Design review of an antibody Fv against an Acetobacteraceae RNA-binding S4 domain-containing protein

Target sequence: MAEGGEDRDWQRLDKWLWCARVAKTRAACSRMVEAGSVRINRQPTDKPHARLRPGDVLTLALGSPERGSVRIWRVLALGGRRGPASEARGLFEDLSAPPPSQQG

Starting Fv: VH: QVQLVQSGAEVKKPGSSVKVSCKASGYTFTSYSMNWVRQAPGQGLEYLGIIYPNSGFANYNEKFKGRVTITADKSTSTAYMELSSLRSEDTAVYYCARGPGLGVLKFTEFDVWGQGTMVTVSS VL: DVVMTQSPLSLPVTLGQPASISCRSSQSLSFPKWPIDLYWFQQRPGQSPRRLIYQASNRDSGVPDRFSGSGSGTDFTLKISRVEAEDVGVYYCMQWMADPATFGQGTKLEIK

This is the structural model for those sequences.
Amino acid sequence: MAEGGEDRDWQRLDKWLWCARVAKTRAACSRMVEAGSVRINRQPTDKPHARLRPGDVLTLALGSPERGSVRIWRVLALGGRRGPASEARGLFEDLSAPPPSQQG
Amino acid sequence: QVQLVQSGAEVKKPGSSVKVSCKASGYTFTSYSMNWVRQAPGQGLEYLGIIYPNSGFANYNEKFKGRVTITADKSTSTAYMELSSLRSEDTAVYYCARGPGLGVLKFTEFDVWGQGTMVTVSS
Amino acid sequence: DVVMTQSPLSLPVTLGQPASISCRSSQSLSFPKWPIDLYWFQQRPGQSPRRLIYQASNRDSGVPDRFSGSGSGTDFTLKISRVEAEDVGVYYCMQWMADPATFGQGTKLEIK
């Protein structure tokens, strides 16, 4: 990996969003960030290269203004690659969703 | 209608810990986060942290990291704040206050406060 | 941390006269496409804080219309158009555009 000699605890926001499958392409993830759709620890950003670390809390404004939703995610891990959906689900915890075992 | 009711006043010795409870009623507890704030006598307000009841995840003001633990019990609609290694400077009224809605677009952050819990730390 | 600085810290006012409280942040709270998470609270003697204003200018339900909030960037103002006896207390601004949430020092409003 390009970071083979680097042991850093952060990742570019746009790459992480792509690994987490927020959008289909990295360019779409970059555009989402540039559009002002993301807060990191509540701080809004428009920088696709903003540094994201495990433990950060993301606020994501998803969808159109009329039908959009806000998601609040805890970053659990940095993305190594864009893998299958099951791998992407391991990168974050949705703080606004019911726990996985919460059934009546 | 929406109400946050806190546990009663506490007197503690330095080096001990205190756990304050905050019971929510009048709304769906798991649909909102919960904040904790304190106020030393005659002083201003200081943020401690937030709990997300669905996940149990808490995020803390760095000033208190390592001494404060915030938890929630969904079955009783109750949030808790525990502060350890108490010092005289921790003497304060401790408040819970409702946080932002989770998955719902509502502007509820700090819109409802508990009545406060006085914690006195003295030898 | 974002530092919030209020002025004045003490505000004696004659009943029926206007009052104005300033709050300044150490960094801009304005960001395109996001509301400004700037709040005003009132704390009457012996009571818990009460939210008056959210998003800099939106008055909460049940808050009298003599209270208004304004501002952007680093400079925010709470105005009371005609002070009443029940307005006695301490007023706090708070930002939550960045973690942690931080409060101003408070402005004590008194009737003289």
């Amino acid at each position: 990996m390009a970071e083979g000699g680097e042991d850093r605890d952060w990742q570019r926001l746009d790459k992480w969003l792509w690994c987490a499958r927020v959008a289909k392409t990295r360019a779409a993830c970059s555009r989402m960030v540039e559009a002002g759709s993301v807060r990191i620890n509540r701080q809004p950003t428009d920088k696709p290269h903003a540094r994201l670390r495990p433990g950060d809390v993301l606020t994501l404004a998803l969808g159109s203004p009329e039908r959009g939703s806000v998601r609040i995610w805890r970053v659990l891990a940095l993305g190594g690659r864009r893998g299958p959906a099951s791998e992407a689900r391991g990168l974050f915890e949705d703080l606004s969703a019911p726990p996985p075992s919460q059934q009546g | 209608q929406v109400q946050l009711v806190q546990s009663g006043a506490e007197v503690k010795k330095p080096g001990s810990s205190v756990k304050v409870s905050c019971k929510a009623s009048g709304y769906t507890f798991t649909s909102y986060s919960m904040n904790w704030v304190r106020q030393a006598p005659g002083q201003g307000l200081e943020y401690l942290g937030i709990i997300y009841p669905n996940s149990g995840f808490a995020n803390y003001n760095e000033k208190f990291k390592g001494r404060v633990t915030i938890t929630a019990d969904k079955s009783t609609s109750t949030a808790y704040m525990e502060l350890s290694s108490l010092r005289s400077e921790d003497t304060a009224v401790y408040y819970c206050a409702r946080g932002p809605g989770l998955g719902v677009l509502k502007f509820t952050e700090f819109d409802v406060w508990g009545q406060g819990t006085m914690v006195t730390v003295s030898s | 941390d974002v530092v919030m600085t209020q002025s004045p810290l003490s505000l004696p006012v004659t009943l029926g006269q206007p009052a104005s409280i300033s709050c300044r942040s150490s960094q801009s709270l304005s960001f395109p496409k996001w509301p400004i998470d700037l709040y005003w609270f009132q704390q009457r003697p012996g009571q818990s804080p009460r939210r008056l204003i959210y998003q800099a200018s939106n008055r909460d339900s049940g808050v009298p219309d003599r209270f208004s909030g304004s501002g952007s960037g680093t400079d925010f103002t709470l105005k009371i158009s005609r002070v009443e006896a029940e307005d006695v207390g301490v007023y706090y601004c708070m930002q939550w555009m960045a973690d942690p949430a931080t409060f101003g020092q408070g402005t004590k409003l008194e009737i003289k």

The site on this S4 domain-containing protein had two parts. The light chain lay along target Ala35 to Asp46, with light-chain Trp34 against target Arg39, Pro44 and their neighbours, and light-chain Asp37 forming salt bridges to target Arg39 and Arg42. The heavy chain covered a more hydrophobic patch around target Val57, Ile72 and Leu95. Residues are numbered sequentially along each chain, not by an antibody scheme. All structures and binding outcomes here came from computation, not measurement.

Round 1 changed heavy-chain asparagine 54 to isoleucine and phenylalanine 57 to glutamine, and light-chain lysine 33 to tyrosine. Predicted binding was sharply reduced from the starting design. Heavy-chain Phe57 had rested against target Val57, Arg74 and Leu95, heavy-chain Asn54 had touched target Pro98, and light-chain Lys33 had hydrogen-bonded to the backbone of target Ala35. The variant could not be placed reliably, so its contacts were unknown. A polar glutamine may cover that patch poorly, but no mutation was tested alone.

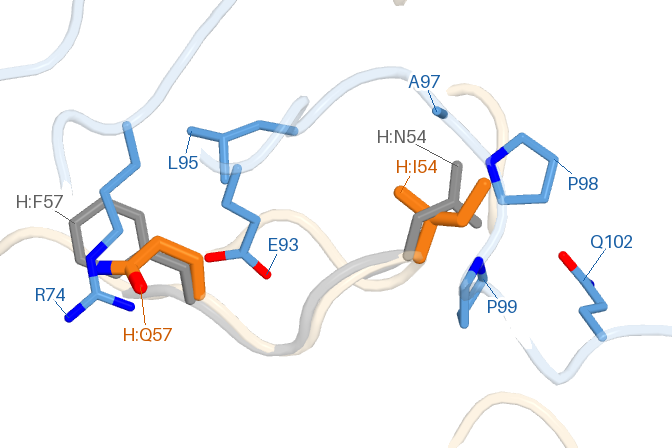
Heavy-chain phenylalanine 57 to glutamine and asparagine 54 to isoleucine, overlaid on the earlier pose near target Arg74, Leu95 and Pro98, with old side chains gray, new ones orange and target residues blue. Each close-up shows one of several predicted models, with close polar atoms joined by dashes; a bond that most other predictions lack is treated as absent in the text.

Round 2 combined heavy-chain tyrosine 52 to histidine, asparagine 54 to aspartate and proline 100 to valine with light-chain phenylalanine 31 to tyrosine. It scored far below the current lead, still the starting design. Heavy-chain Tyr52 had covered target Ile72 and Leu95, and light-chain Phe31 had lain along target Pro44 to Asp46. No dependable pose emerged, though the smaller, more polar histidine plausibly suited those two aliphatic residues less well.

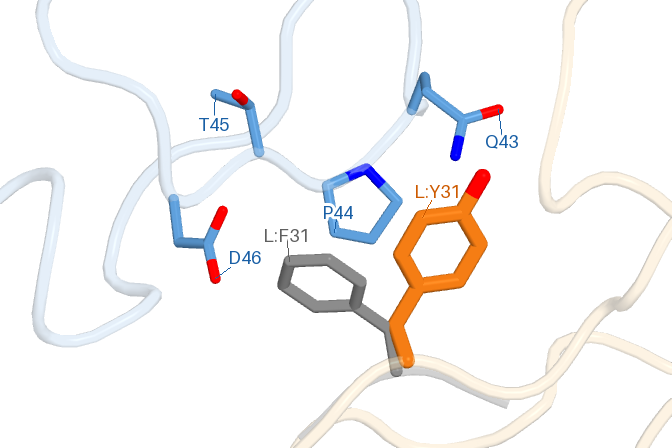
Light-chain phenylalanine 31 to tyrosine, overlaid on the earlier pose beside target Pro44, Thr45 and Asp46.

In round 3, heavy-chain serine 55 to arginine and leucine 102 to valine accompanied light-chain tryptophan 96 to leucine. The predicted effect was strongly negative, and the binding geometry was unresolved. Heavy-chain Leu102 had contacted target Ser96, and light-chain Trp96 had leaned on target Arg42. Shorter side chains may have weakened both contacts, while arginine added bulk where heavy-chain Ser55 had only grazed target Glu93 and Leu95.

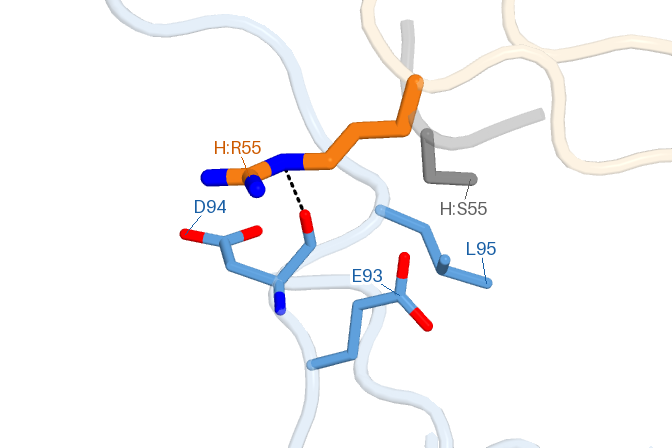
Heavy-chain serine 55 to arginine, with target Glu93, Asp94 and Leu95.

Round 4 took heavy-chain tyrosine 52 to leucine, serine 55 to phenylalanine and glycine 103 to glutamine, plus light-chain phenylalanine 31 to histidine. These were predicted to destabilize the complex greatly. As in round 2, the rings facing target Ile72 and Pro44 were replaced together, which may have loosened both halves of the interface. The model was too uncertain to confirm this.

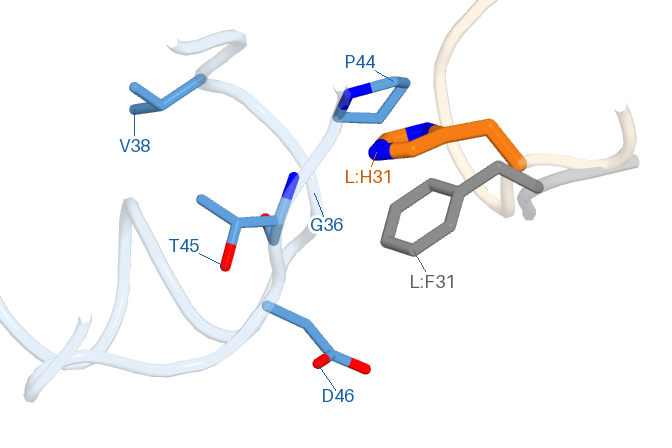
Light-chain phenylalanine 31 to histidine, superposed on the earlier pose near target Gly36, Pro44 and Asp46.

Round 5 paired heavy-chain asparagine 54 to leucine with light-chain phenylalanine 31 to tryptophan, tryptophan 96 to alanine and aspartate 99 to phenylalanine. Predicted binding was much reduced, with no trustworthy pose. Light-chain Asp99 had sat against target Asn41 and Arg42, sharing a backbone hydrogen bond with the former. A phenyl ring seemed a poor match for that polar spot, although it was only one of four changes.

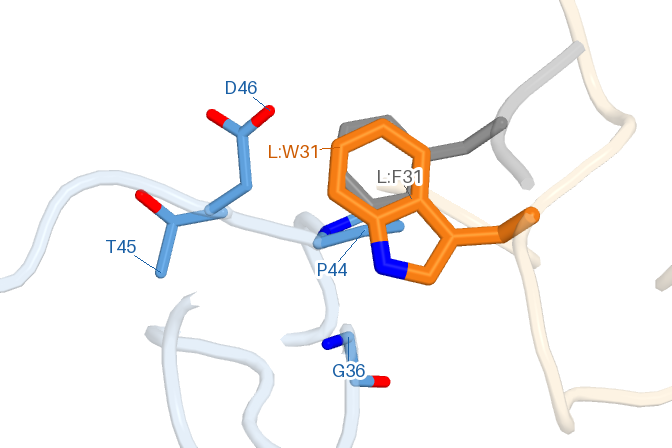
Light-chain phenylalanine 31 to tryptophan, with target Gly36, Pro44, Thr45 and Asp46.

Round 6 changed heavy-chain proline 100 to methionine, and light-chain tryptophan 96 to alanine and methionine 97 to serine. Predicted binding was improved, and all three mutations passed into the current lead. Heavy-chain Met100 reached target Ile72, where proline had made no consistent contact. Light-chain Ala96 and Ser97 kept the backbone hydrogen bonds to target Arg42 and Gln43 but gave up packing against target Arg42 and Pro44.

Elsewhere, heavy-chain Glu109 and light-chain Asp99 gained salt bridges to target Arg42, while light-chain Phe31 lost target Thr45 and Asp46 and light-chain Trp34 lost target Val38. The new hydrophobic contact and charge pairs may have outweighed these losses.

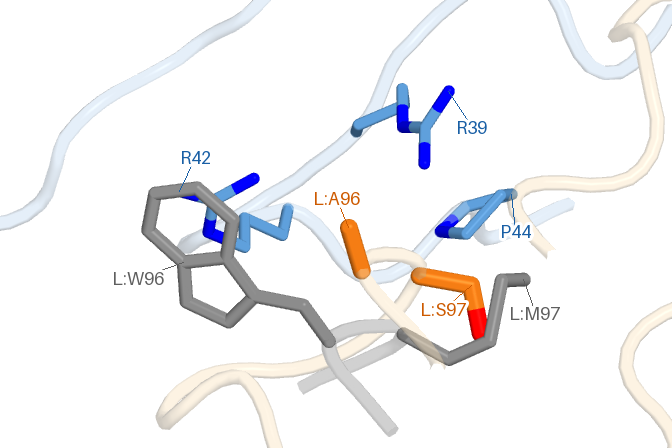
Light-chain methionine 97 to serine and tryptophan 96 to alanine, with target Arg39, Arg42 and Pro44.

Round 7 converted heavy-chain phenylalanine 57, heavy-chain glycine 103 and light-chain phenylalanine 31 each to methionine. The variant scored far below the new lead and had no settled placement. The heavy-chain ring had covered target Val57, Arg74 and Leu95, and the light-chain ring target Pro44. Methionine is hydrophobic but flexible, so a flat, rigid shape may have mattered at one or both positions.

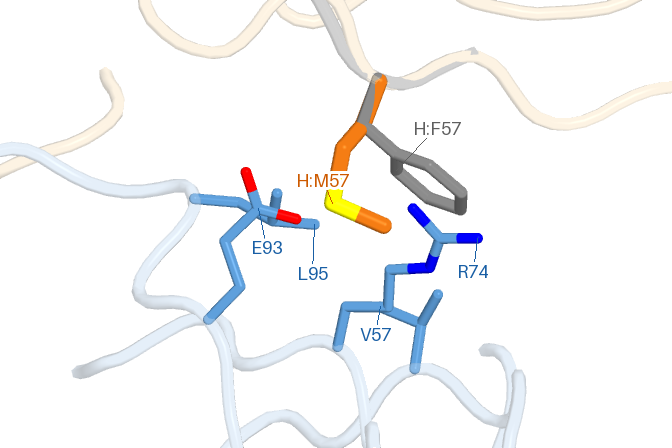
Heavy-chain phenylalanine 57 to methionine, overlaid on the earlier pose among target Val57, Arg74 and Leu95.

Heavy-chain glutamate 109 to glutamine came in round 8, with light-chain phenylalanine 31 to leucine and aspartate 99 to histidine. The predicted effect was large and negative. Both replaced acids had formed salt bridges with target Arg42. The new contacts could not be established, but removing two negative charges around one arginine was a likely cost.

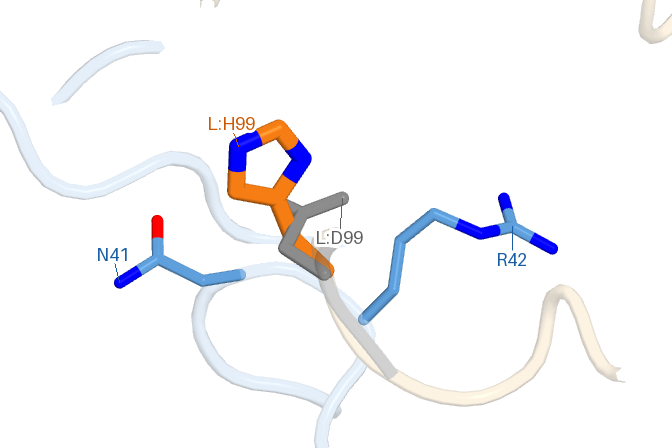
Light-chain aspartate 99 to histidine, beside target Asn41 and Arg42.

Round 9 introduced heavy-chain serine 55 to arginine and phenylalanine 107 to tyrosine, with light-chain serine 97 to arginine. Predicted binding fell steeply, leaving the pose in doubt. Light-chain Ser97 had bonded to target Gln43 through its backbone, and heavy-chain Phe107 had only brushed target Arg39 and Thr59. The new light-chain arginine may have been repelled by target Arg39 and Arg42.

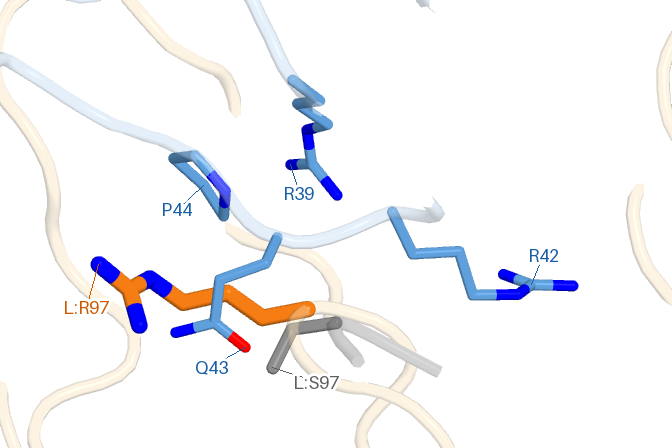
Light-chain serine 97 to arginine, with target Arg39, Arg42, Gln43 and Pro44.

Round 10 mutated heavy-chain asparagine 35 to leucine and phenylalanine 57 to methionine, and light-chain alanine 98 to valine. The set was predicted to destabilize the complex severely. Heavy-chain Asn35 and light-chain Ala98 had made only marginal contacts around target Arg42. Losing the ring over target Val57 and Leu95 was again a suspect, though without a reliable structure, crowding near the arginine could not be excluded.

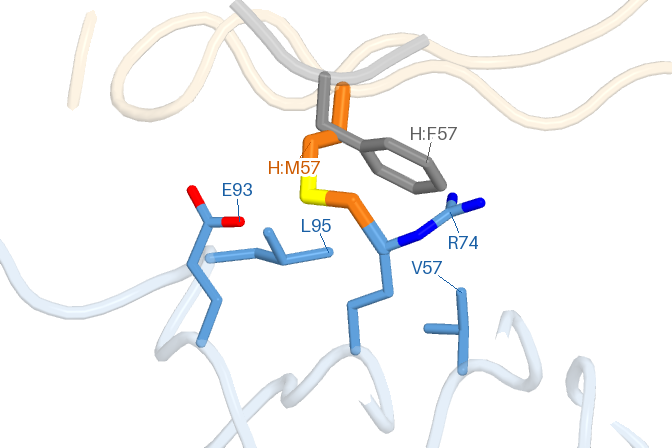
Heavy-chain phenylalanine 57 to methionine, with target Val57, Arg74, Glu93 and Leu95.

In round 11, heavy-chain tyrosine 52 to phenylalanine and leucine 102 to valine joined light-chain serine 97 to asparagine and aspartate 99 to phenylalanine. This scored far below the current lead, with no clear binding mode. The heavy-chain changes trimmed residues that had touched target Ile72, Leu95 and Ser96. Light-chain Phe99 was chemically more drastic, since it could not maintain the salt bridge to target Arg42.

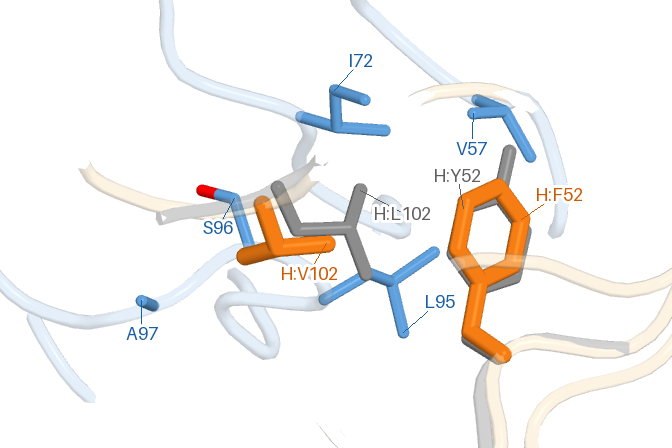
Heavy-chain leucine 102 to valine and tyrosine 52 to phenylalanine, superposed on the earlier pose near target Ile72, Leu95 and Ser96.

Round 12 changed heavy-chain methionine 100 to phenylalanine, and light-chain lysine 33 to leucine, serine 97 to leucine and aspartate 99 to glutamine. Predicted binding was greatly reduced, and the new contacts were indeterminate. A rigid ring may have fitted against target Ile72 less easily than methionine, and glutamine removed a charge that had paired with target Arg42.

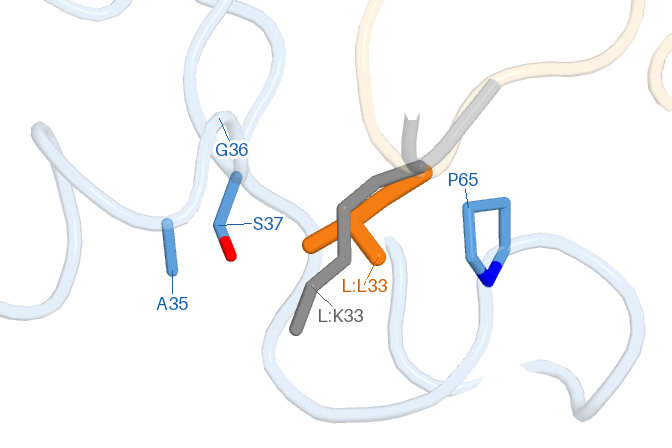
Light-chain lysine 33 to leucine, overlaid on the earlier pose beside target Ala35, Gly36 and Ser37.

Round 13 brought heavy-chain leucine 105 to phenylalanine and glutamate 109 to isoleucine together with light-chain alanine 96 to aspartate. The predicted effect was heavily negative. Heavy-chain Leu105 had touched target Val70, and heavy-chain Glu109 had paired with target Arg42. Adding a light-chain acid near that arginine did not rescue the combination, and no credible pose was available to show why.

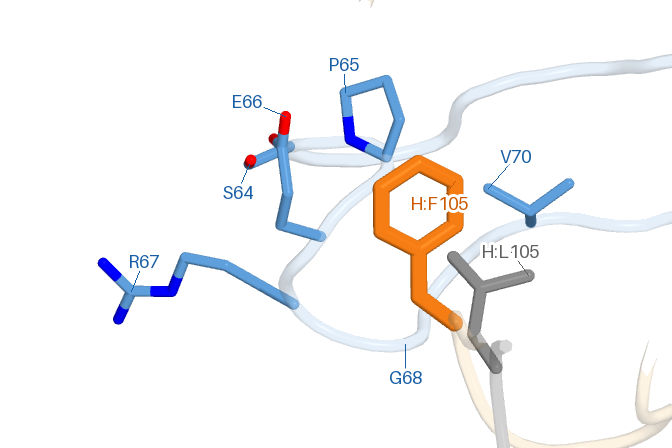
Heavy-chain leucine 105 to phenylalanine, superposed on the earlier pose near target Ser64 to Gly68 and Val70.

Round 14 combined heavy-chain isoleucine 50 to phenylalanine, serine 55 to tyrosine and asparagine 59 to histidine with light-chain lysine 33 to glutamate. It scored far below the current lead and could not be positioned with confidence. The three heavy-chain residues had only skimmed the target, so larger rings may have lacked room. The charge reversal beside target Ala35 and Gly36 was another possible cause.

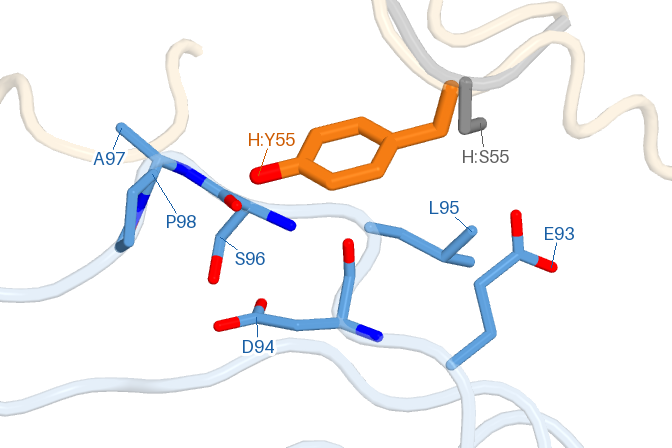
Heavy-chain serine 55 to tyrosine, overlaid on the earlier pose along target Glu93 to Pro98.

Round 15 took heavy-chain leucine 105 to isoleucine, and light-chain lysine 33 to leucine, alanine 98 to serine and aspartate 99 to glutamate. Predicted binding was again sharply reduced, with the pose undetermined. The negative charge that had faced target Arg42 was retained, so its reach may also matter. Altered packing at target Val70, or at target Ala35 and Gly36, could equally have been responsible.

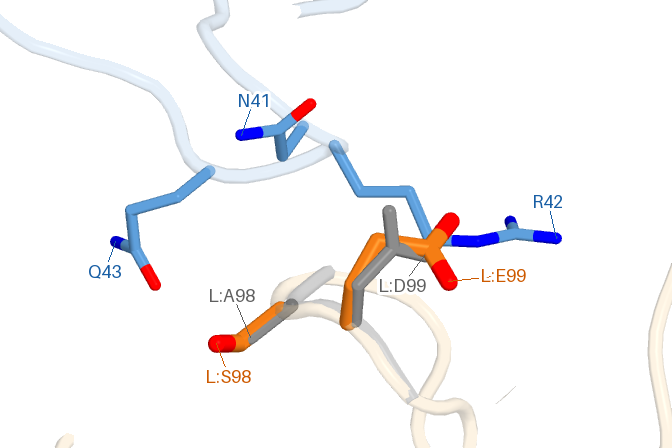
Light-chain aspartate 99 to glutamate and alanine 98 to serine, with target Asn41, Arg42 and Gln43.

Round 16 changed heavy-chain glycine 101 to lysine and valine 104 to arginine, and reverted light-chain alanine 96 to tryptophan and serine 97 to methionine. The mutations were predicted to stabilize the complex, and all four were kept. Light-chain Trp96 again lay against target Arg42 and made backbone hydrogen bonds to both it and target Arg39. Light-chain Met97 contacted target Arg39 and Pro44 while keeping its backbone bond to target Gln43.

Light-chain Phe31 gained target Gly36 and Thr45, light-chain Lys33 shifted from target Ala35 to Ser37, and light-chain Asp99 lost its salt bridge, which was therefore dispensable in this design. Restored packing was a plausible source of the gain. Heavy-chain Lys101 and Arg104 made no consistent target contact, so the contacts did not explain any part they played.

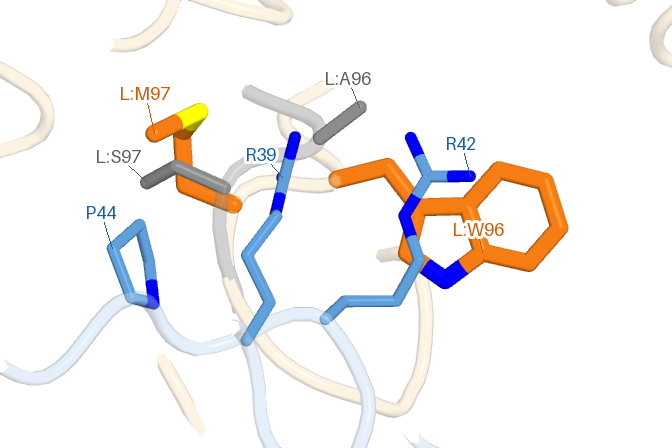
Light-chain serine 97 to methionine and alanine 96 to tryptophan, with target Arg39, Arg42 and Pro44.

The round 16 design was the best overall and scored far above the start, with a confidently predicted interface. Its only net mutations were heavy-chain proline 100 to methionine, glycine 101 to lysine and valine 104 to arginine, all in CDR-H3.

Final Fv: VH: QVQLVQSGAEVKKPGSSVKVSCKASGYTFTSYSMNWVRQAPGQGLEYLGIIYPNSGFANYNEKFKGRVTITADKSTSTAYMELSSLRSEDTAVYYCARGMKLGRLKFTEFDVWGQGTMVTVSS VL: DVVMTQSPLSLPVTLGQPASISCRSSQSLSFPKWPIDLYWFQQRPGQSPRRLIYQASNRDSGVPDRFSGSGSGTDFTLKISRVEAEDVGVYYCMQWMADPATFGQGTKLEIK

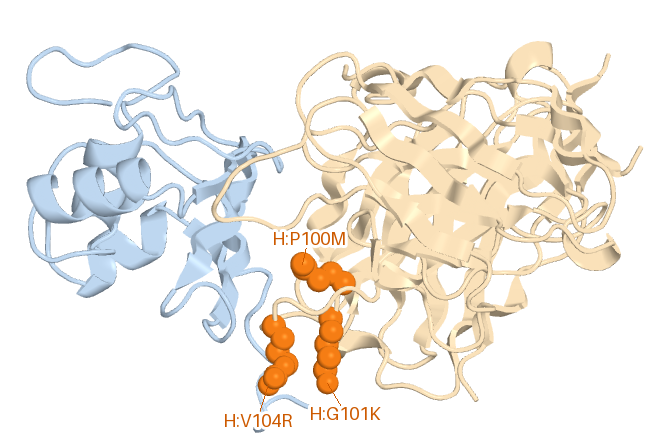
The whole final complex, with the target pale blue, the binder pale orange and side chains that differ from the start as orange spheres.

The predictions favored a binder that meets target Arg39 and Arg42 with both acids and broad packing surfaces. Light-chain Asp37 and heavy-chain Glu109 supplied the salt bridges, light-chain Phe31, Trp34, Trp96 and Met97 covered the stretch around the arginines and target Pro44, and light-chain Asp99 fitted beside target Asn41. Backbone hydrogen bonds tied CDR-L3 to target Asn41 through Gln43. Across the site, the predictions favored aromatic heavy-chain Tyr52 and Phe57 around target Leu95, flexible heavy-chain Met100 against target Ile72, and heavy-chain Leu102 and Leu105 against target Ser96 and Val70.

They disfavored combinations that replaced heavy-chain Tyr52, Phe57 or Glu109, or light-chain Phe31, Lys33 or Asp99, or that put a bulky residue at heavy-chain position 55. Every round changed several residues, so these are patterns across predictions, and no single mutation's effect was isolated.